# A minibinder on the strands and loops of an inositol monophosphatase

The surface this binder covered was a largely hydrophobic stretch of β-strands, bordered by loops and a short helix. It belonged to an inositol monophosphatase family protein from Blautia, possibly a single domain of it.

Target sequence: LGLNSRKSYWILDPIDGTTNLIRDYHLSAVSLGLYENGKITFGVVYNPFTEELFYGAKGEGAYLNGTPIHVSDQPEFKDAVVSFGSSPYEKNRAKELFPIFYNIFMNCADFRRTGSAALDLCYVACGRQHAYLEQNLKPWDYSGATVILREAGGTITDWENKEPPYLENSDILACVPQFREILRRLIKKQV

Starting binder: GDGRDRIIKMLKDGGRIIEADKGDKKEFLKEIRSFADSLKNTSRDDIFERFLKFAEKVIKRFS

Predicted structure:
């Protein structure tokens, strides 16, 4: 209501990773994305505790503290580090989610869970990890990092291989391009 | 204490979508850079409080 896909919007999360903030994990960030005509064209994610400023704009590349960044070129999924998130408030979903996480864990090198969607996406963008997935993220959880990841050579879709809506909640699958198809298969595999 | 916890609670619901104005991109980048610069030589406790204040300022700017 009131949102029009033909207009431009700022999509802001003033603090992503609030549990991390309360628990003093130093994995929290401000996240801002610019939605224009169906796409995110500008994004910034800043973690003040680590002094890491992630920035990206369509056609301008992706950067960490002014240095260009790129996703990892790791060719083998068995060597991949995969990050995931799950809502502690929607535990009924655990019966659906943990078998998927099990399938992925049995096929990759290791798991991470930072507690900040924006930082998990940026960590894929800068090559620290190879994938991130989570269900039912709010627009401000993923929009700021979207263009940063894409300008770094990564891919981001919902779990049906479609462009995220950006103005609505979305399941998010983000990864290096070479792992997109295996992750799509593992998400659908029964355990 | 109490004031800190109240600000954190307010910020948990701080995510928002706001109609964009032309030129806001440059101004926000300047604010981020200014904030980052202000943190040099700042203790960890001060970074926490400055981040909360910065986040509150950003919410007001985009309200």
């Amino acid at each position: 209501l009131g949102l029009n896909s033909r207009k431009s919007y700022w999509i802001l999360d003033p603090i992503d990773g609030t549990t991390n903030l309360i628990r003093d994990y130093h994995l929290s960030a401000v996240s801002l994305g610019l939605y224009e005509n169906g796409k995110i064209t500008f994004g910034v994610v800043y973690n003040p505790f680590t002094e890491e400023l992630f920035y990206g704009a369509k056609g301008e590349g992706a950067y960490l503290n002014g240095t260009p960044i790129h996703v990892s070129d790791q060719p083998e999924f068995k060597d991949a580090v995969v990050s995931f998130g799950s809502s502690p408030y929607e535990k009924n979903r655990a019966k659906e989610l943990f078998p998927i996480f099990y399938n992925i864990f049995m096929n990759c090198a290791d798991f991470r869970r930072t507690g900040s969607a924006a930082l998990d996406l940026c960590y894929v963008a800068c090559g620290r990890q190879h994938a991130y997935l989570e269900q039912n993220l709010k627009p401000w959880d993923y929009s700021g990092a979207t263009v940063i990841l894409r300008e770094a050579g990564g891919t981001i879709t919902d779990w049906e291989n479609k462009e995220p809506p950006y103005l609505e909640n979305s399941d998010i699958l983000a990864c290096v391009p070479q792992f997109r198809e295996i992750l799509r298969r593992l998400i659908k595999k029964q355990v | 204490g109490d004031g800190r916890d109240r600000i954190i609670k307010m910020l948990k619901d701080g995510g928002r979508i706001i109609e964009a104005d032309k030129g806001d991109k440059k101004e926000f980048l300047k604010e981020i850079r200014s904030f980052a610069d202000s943190l040099k030589n700042t203790s960890r406790d001060d970074i926490f409080e400055r981040f909360l204040k910065f986040a509150e300022k950003v919410i007001k700017r985009f309200s």

The 63-residue binder placed three helices against this surface and paired its single strand with target residues Ser8 to Leu12. Structures and outcomes alike were computed rather than measured, with each swap's effect inferred from a modelled complex. Every mutant was made from the current lead, the best binder up to that point.

## The third helix and its neighbours

Next to the starting design, the Phe62 to Ala mutant was predicted to bind worse. The binder's ring had rested against target Trp10, Leu12 and Leu32, a hydrophobic patch that a methyl group probably could not cover. The model could not place this mutant reliably, so its new contacts were unknown.

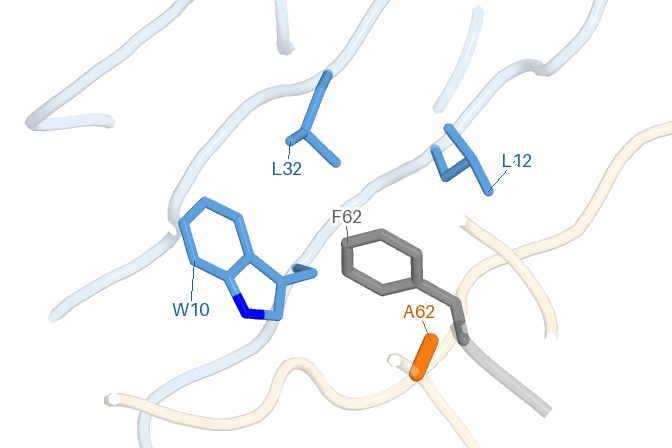
Phe62 to Ala, laid onto the earlier pose, with the old side chain gray, the new one orange and target Trp10, Leu12 and Leu32 blue. Dashes in these pictures mark polar contacts in a single prediction; only those that persist from model to model count as bonds in the text.

With Glu19 to Asp and Phe54 to Met, predicted affinity fell. Binder Glu19 had formed a salt bridge with target Lys7 and leaned on target Tyr9, while binder Phe54 only grazed target Val30. The shorter Asp may have struggled to reach the lysine, but the pose was uncertain and either swap could have been responsible.

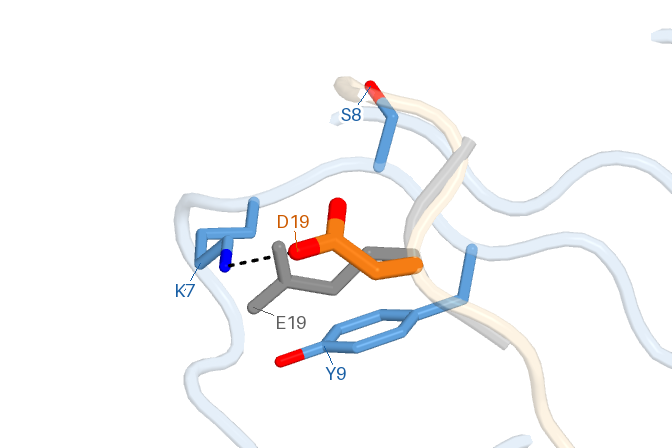
Glu19 to Asp, with target Lys7, Ser8 and Tyr9.

The mutant combining Ile7 to Leu and Gly23 to Phe was judged a better binder than the current lead in the model. Binder position 7 had no lasting target contact in either form. Gly23 had none either, but its replacement laid a ring against target Trp10 and Leu32. Covering that greasy patch was the likelier benefit, although the swaps were not separated. Both were carried forward.

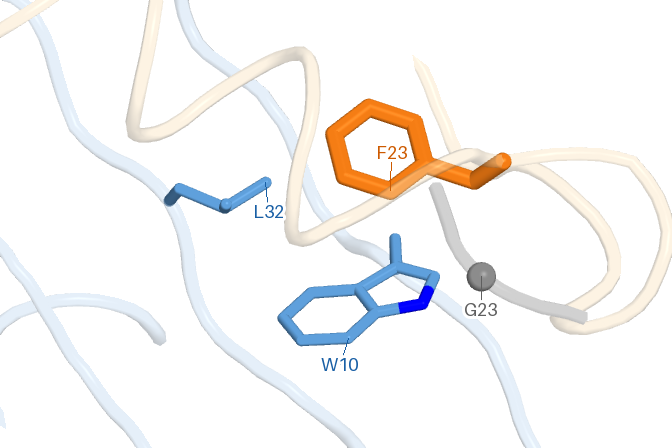
Gly23 to Phe, with the old binder laid onto the new pose, beside target Trp10 and Leu32.

Compared with that new lead, the Arg50 to Lys and Phe51 to Tyr mutant was predicted to bind far better. Binder position 50 made no consistent contact before or after. Phe51 had sat among target Ile15, Ser28, Ala29, Pro48 and Phe49. Tyrosine kept much of that packing and added hydrogen bonds to the backbone of target Pro14, Ala29 and Val30. Its hydroxyl plausibly satisfied polar groups within an otherwise oily pocket. The pair joined the lead together.

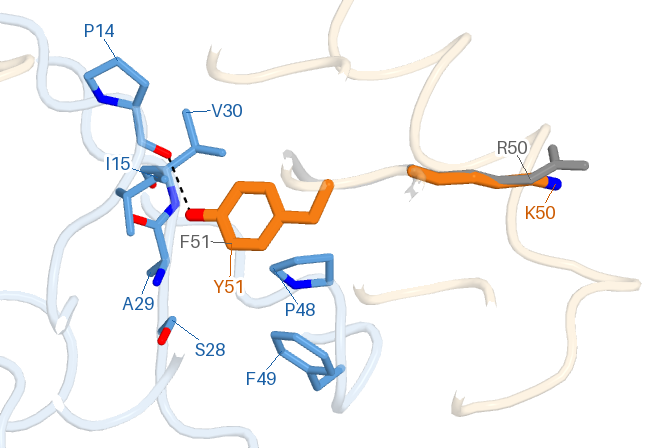
Phe51 to Tyr and Arg50 to Lys, with target Pro14, Ile15, Ser28, Ala29, Val30, Pro48 and Phe49.

## The second helix and the paired strand

Swapping Arg33 to Ile cost a great deal of predicted affinity. Neither side chain held a contact with the target. Elsewhere, binder Phe23 lost target Leu32 and binder Phe62 lost target Leu12, but the contacts did not really explain so large a drop.

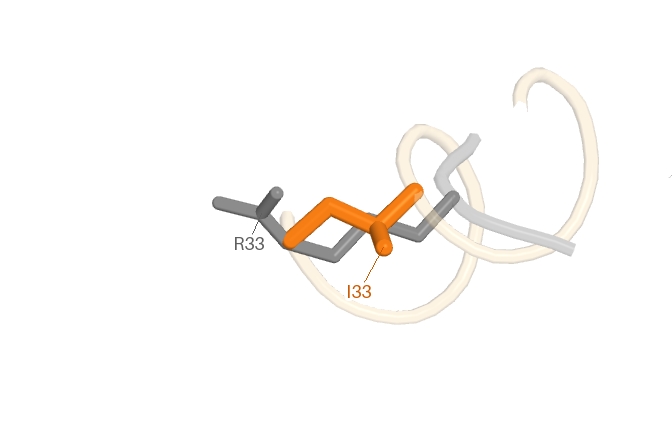
Arg33 to Ile, with no target residue close enough to draw.

The Arg16 to Tyr mutant was weighed against the current lead, and its computed binding came out about the same. The binder's backbone hydrogen bond to target Leu12 survived, as suits a bond that needs no particular side chain. The ring picked up target Pro14 while binder Tyr51 let go of it, perhaps an even trade. Arg16 stayed.

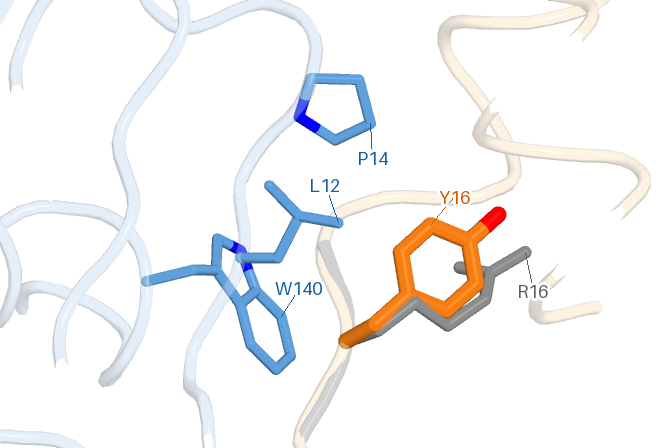
Arg16 to Tyr, with target Leu12, Pro14 and Trp140.

Beside the current lead, the Ile18 to Met and Lys25 to Ser mutant was expected to bind less well. Binder Met18 preserved both the backbone bond to target Trp10 and the packing against target Leu12. Binder Lys25 had touched target Trp10 and Phe42, whereas the short serine reached only Trp10. That lost contact may have mattered, but the swaps came together.

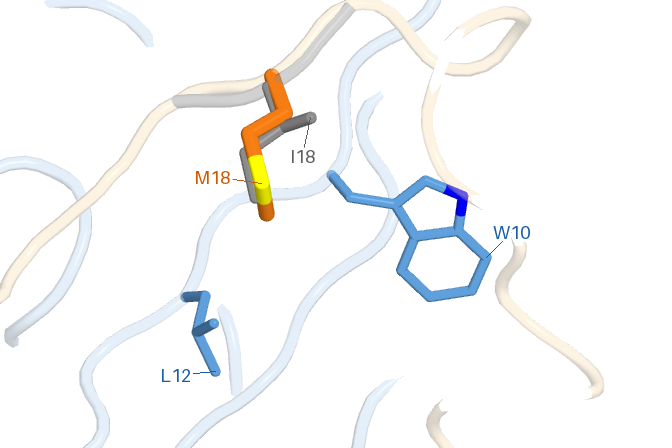
Ile18 to Met, with target Trp10 and Leu12.

Lys25 to Phe together with Tyr51 to Phe lowered predicted affinity. Binder Phe25 retained the lysine's partners and added target Leu32. Binder Phe51 still filled its pocket, but without a hydroxyl it lost the hydrogen bonds to the target backbone. This supported the case for tyrosine without isolating it.

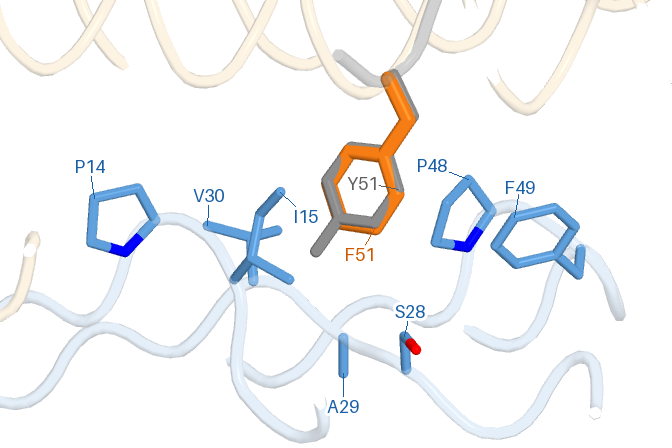
Tyr51 to Phe, with target Pro14, Ile15, Ser28, Ala29, Val30, Pro48 and Phe49.

Ile18 to Met, this time alone, was judged far worse than the current lead in predicted binding. Its own contacts with target Trp10 and Leu12 persisted, but binder Phe28 lost target Leu12, and binder Tyr51 and Val58 lost target Pro14. Branched isoleucine favors strands and may have steadied the binder better than flexible methionine. Why the drop was smaller alongside Ser25 was unclear.

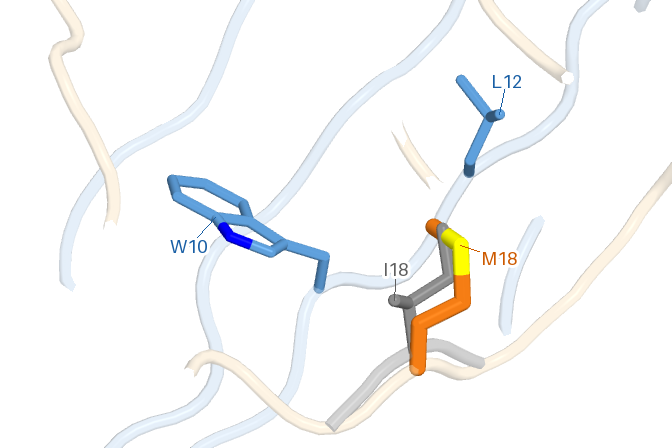
Ile18 to Met, with target Trp10 and Leu12.

Relative to the current lead, the Arg16 to Ile and Phe23 to Lys mutant was predicted to bind far worse. Binder Ile16 kept the backbone bond to target Leu12 and also packed against it. Binder Lys23 gave up the ring's hold on target Trp10 and Leu32. Since position 16 had tolerated tyrosine, trading that ring for a charge seemed the likelier culprit.

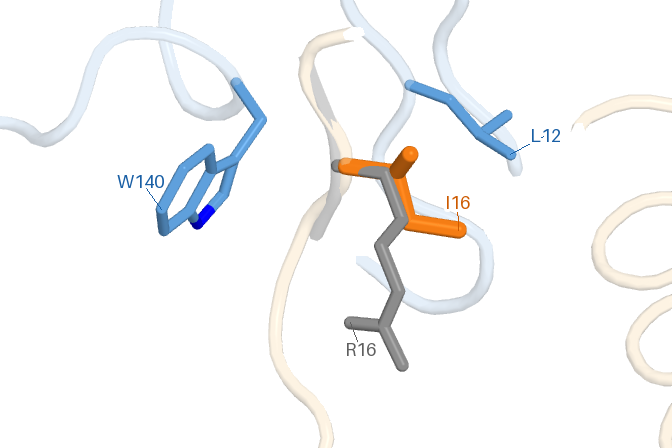
Arg16 to Ile, with target Leu12 and Trp140.

## The loops and the helical faces

With Gly15 to Leu and Arg44 to Asn, much predicted affinity was lost. Binder Gly15 had brushed target Leu12, Asp13, Pro14 and Trp140, yet leucine found no stable partner. Binder position 44 touched target His26 either way. The turn into the strand may have needed glycine's flexibility, though an effect of Asn44 could not be excluded.

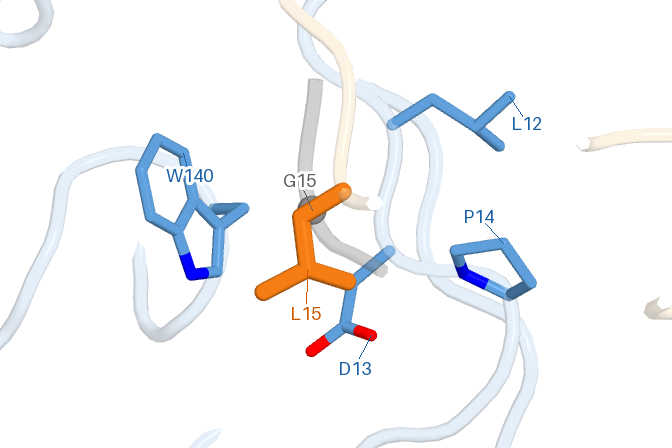
Gly15 to Leu, with target Leu12, Asp13, Pro14 and Trp140.

The Asp13 to Gly and Phe35 to Tyr mutant was rated below the current lead for modelled binding. Binder position 13 stayed clear of the target, while Tyr35 lost the phenylalanine's contacts with target Tyr46 and Pro48. A hydroxyl may have suited this spot poorly, or glycine may have loosened the first helix.

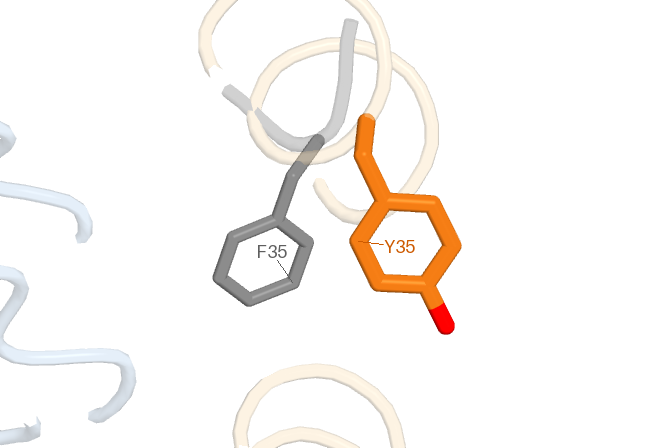
Phe35 to Tyr, with the old binder laid onto the new pose and no target residue close enough to draw.

Next to the current lead, the Phe28 to Val mutant was predicted to bind better. The ring had pressed on target Leu12 and Leu32, whereas valine met target Trp10 and Phe42. The pose shifted, bringing binder Met10 onto target Pro14 and Ile15, while binder Ile8 left target Ile22. The smaller side chain apparently let the binder settle differently, and this mutant became the lead.

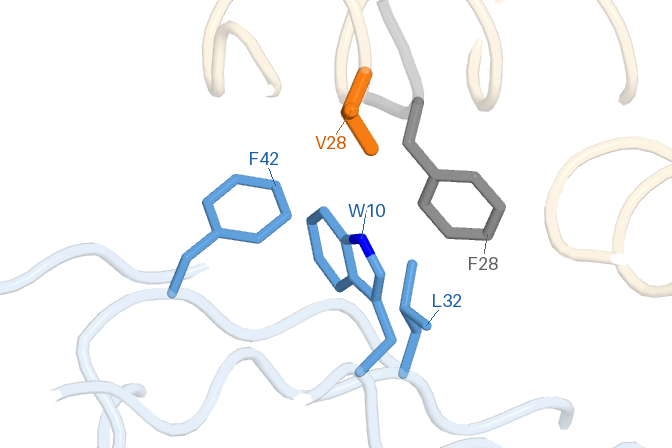
Phe28 to Val, with the old binder laid onto the new pose, beside target Trp10, Leu32 and Phe42.

Arg16 to Tyr with Phe48 to Leu sharply reduced predicted affinity. Binder Tyr16 kept its backbone bond but shifted its packing from target Leu12 to Pro14. Binder Leu48 retained target Leu21 and added target Phe49, while binder Met10 lost target Pro14 and Ile15. Tyr16 had been neutral earlier, which cast suspicion on Leu48, but the lead's pose had since changed.

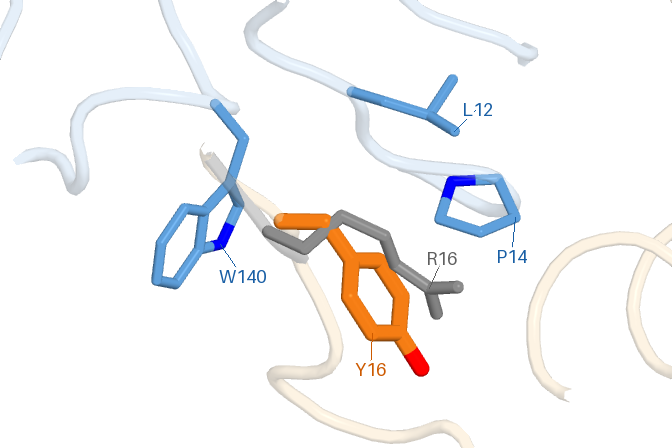
Arg16 to Tyr, with target Leu12, Pro14 and Trp140.

The Met10 to Val and Gly15 to Ala mutant was judged a weaker binder than the current lead in the model. Binder Ala15 gained packing against target Asp13 and Trp140, but the shorter Val10 no longer reached target Pro14 and Ile15. Either that loss or a stiffer turn could have outweighed the gain.

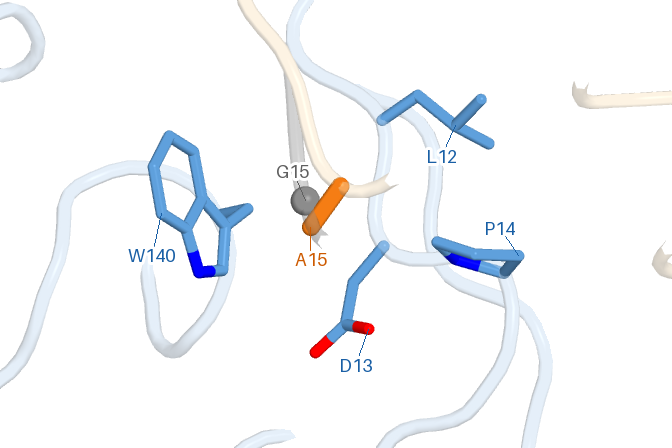
Gly15 to Ala, with target Leu12, Asp13, Pro14 and Trp140.

Against the current lead, the Ala36 to Val mutant was expected to bind worse. Both side chains touched target Tyr46, but binder Met10 lost target Pro14 and Ile15, and binder Leu11 lost target Thr18. The extra bulk may have nudged the binder out of position.

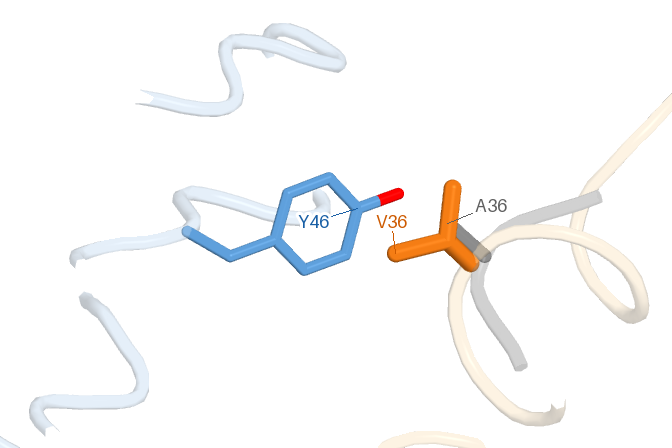
Ala36 to Val, with target Tyr46.

## The whole interface

The best design carried Ile7 to Leu, Gly23 to Phe, Phe28 to Val, Arg50 to Lys and Phe51 to Tyr. It was predicted to bind far better than the start, with a confidently modelled interface. In that model, binder Lys50 also formed a salt bridge with target Glu51.

Final binder: GDGRDRLIKMLKDGGRIIEADKFDKKEVLKEIRSFADSLKNTSRDDIFEKYLKFAEKVIKRFS

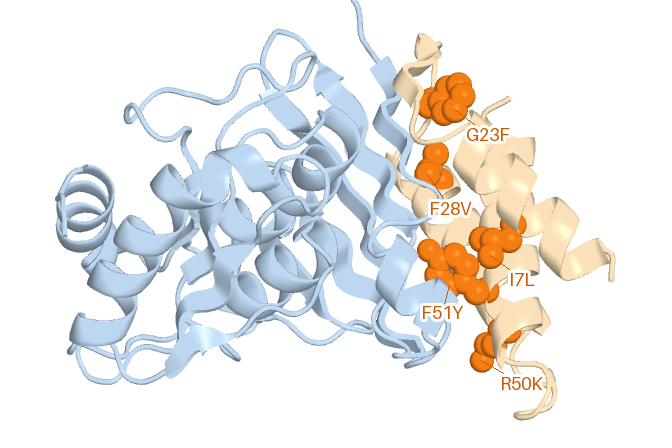
The final complex, with the target pale blue, the binder pale orange and side chains that differ from the start as orange spheres.

The predictions favored a binder strand paired with target Ser8 to Leu12, with Ile17 nestled near target Trp140, branched Ile18 beside it and Glu19 reaching target Lys7. They favored aromatic rings at binder positions 23 and 62 over the patch around target Trp10, and Tyr51 offering its hydroxyl to the target backbone at Pro14 and Ala29. Small hydrophobic side chains suited binder positions 28 and 36, with Val at the first and Ala at the second.

The models disfavored Ala62, Met18, Ile33 and Val36 in the binder. Paired swaps also argued, less firmly, against replacing its Gly15, shortening Met10 or Glu19, putting a charge at 23, or changing Phe35 or Phe48.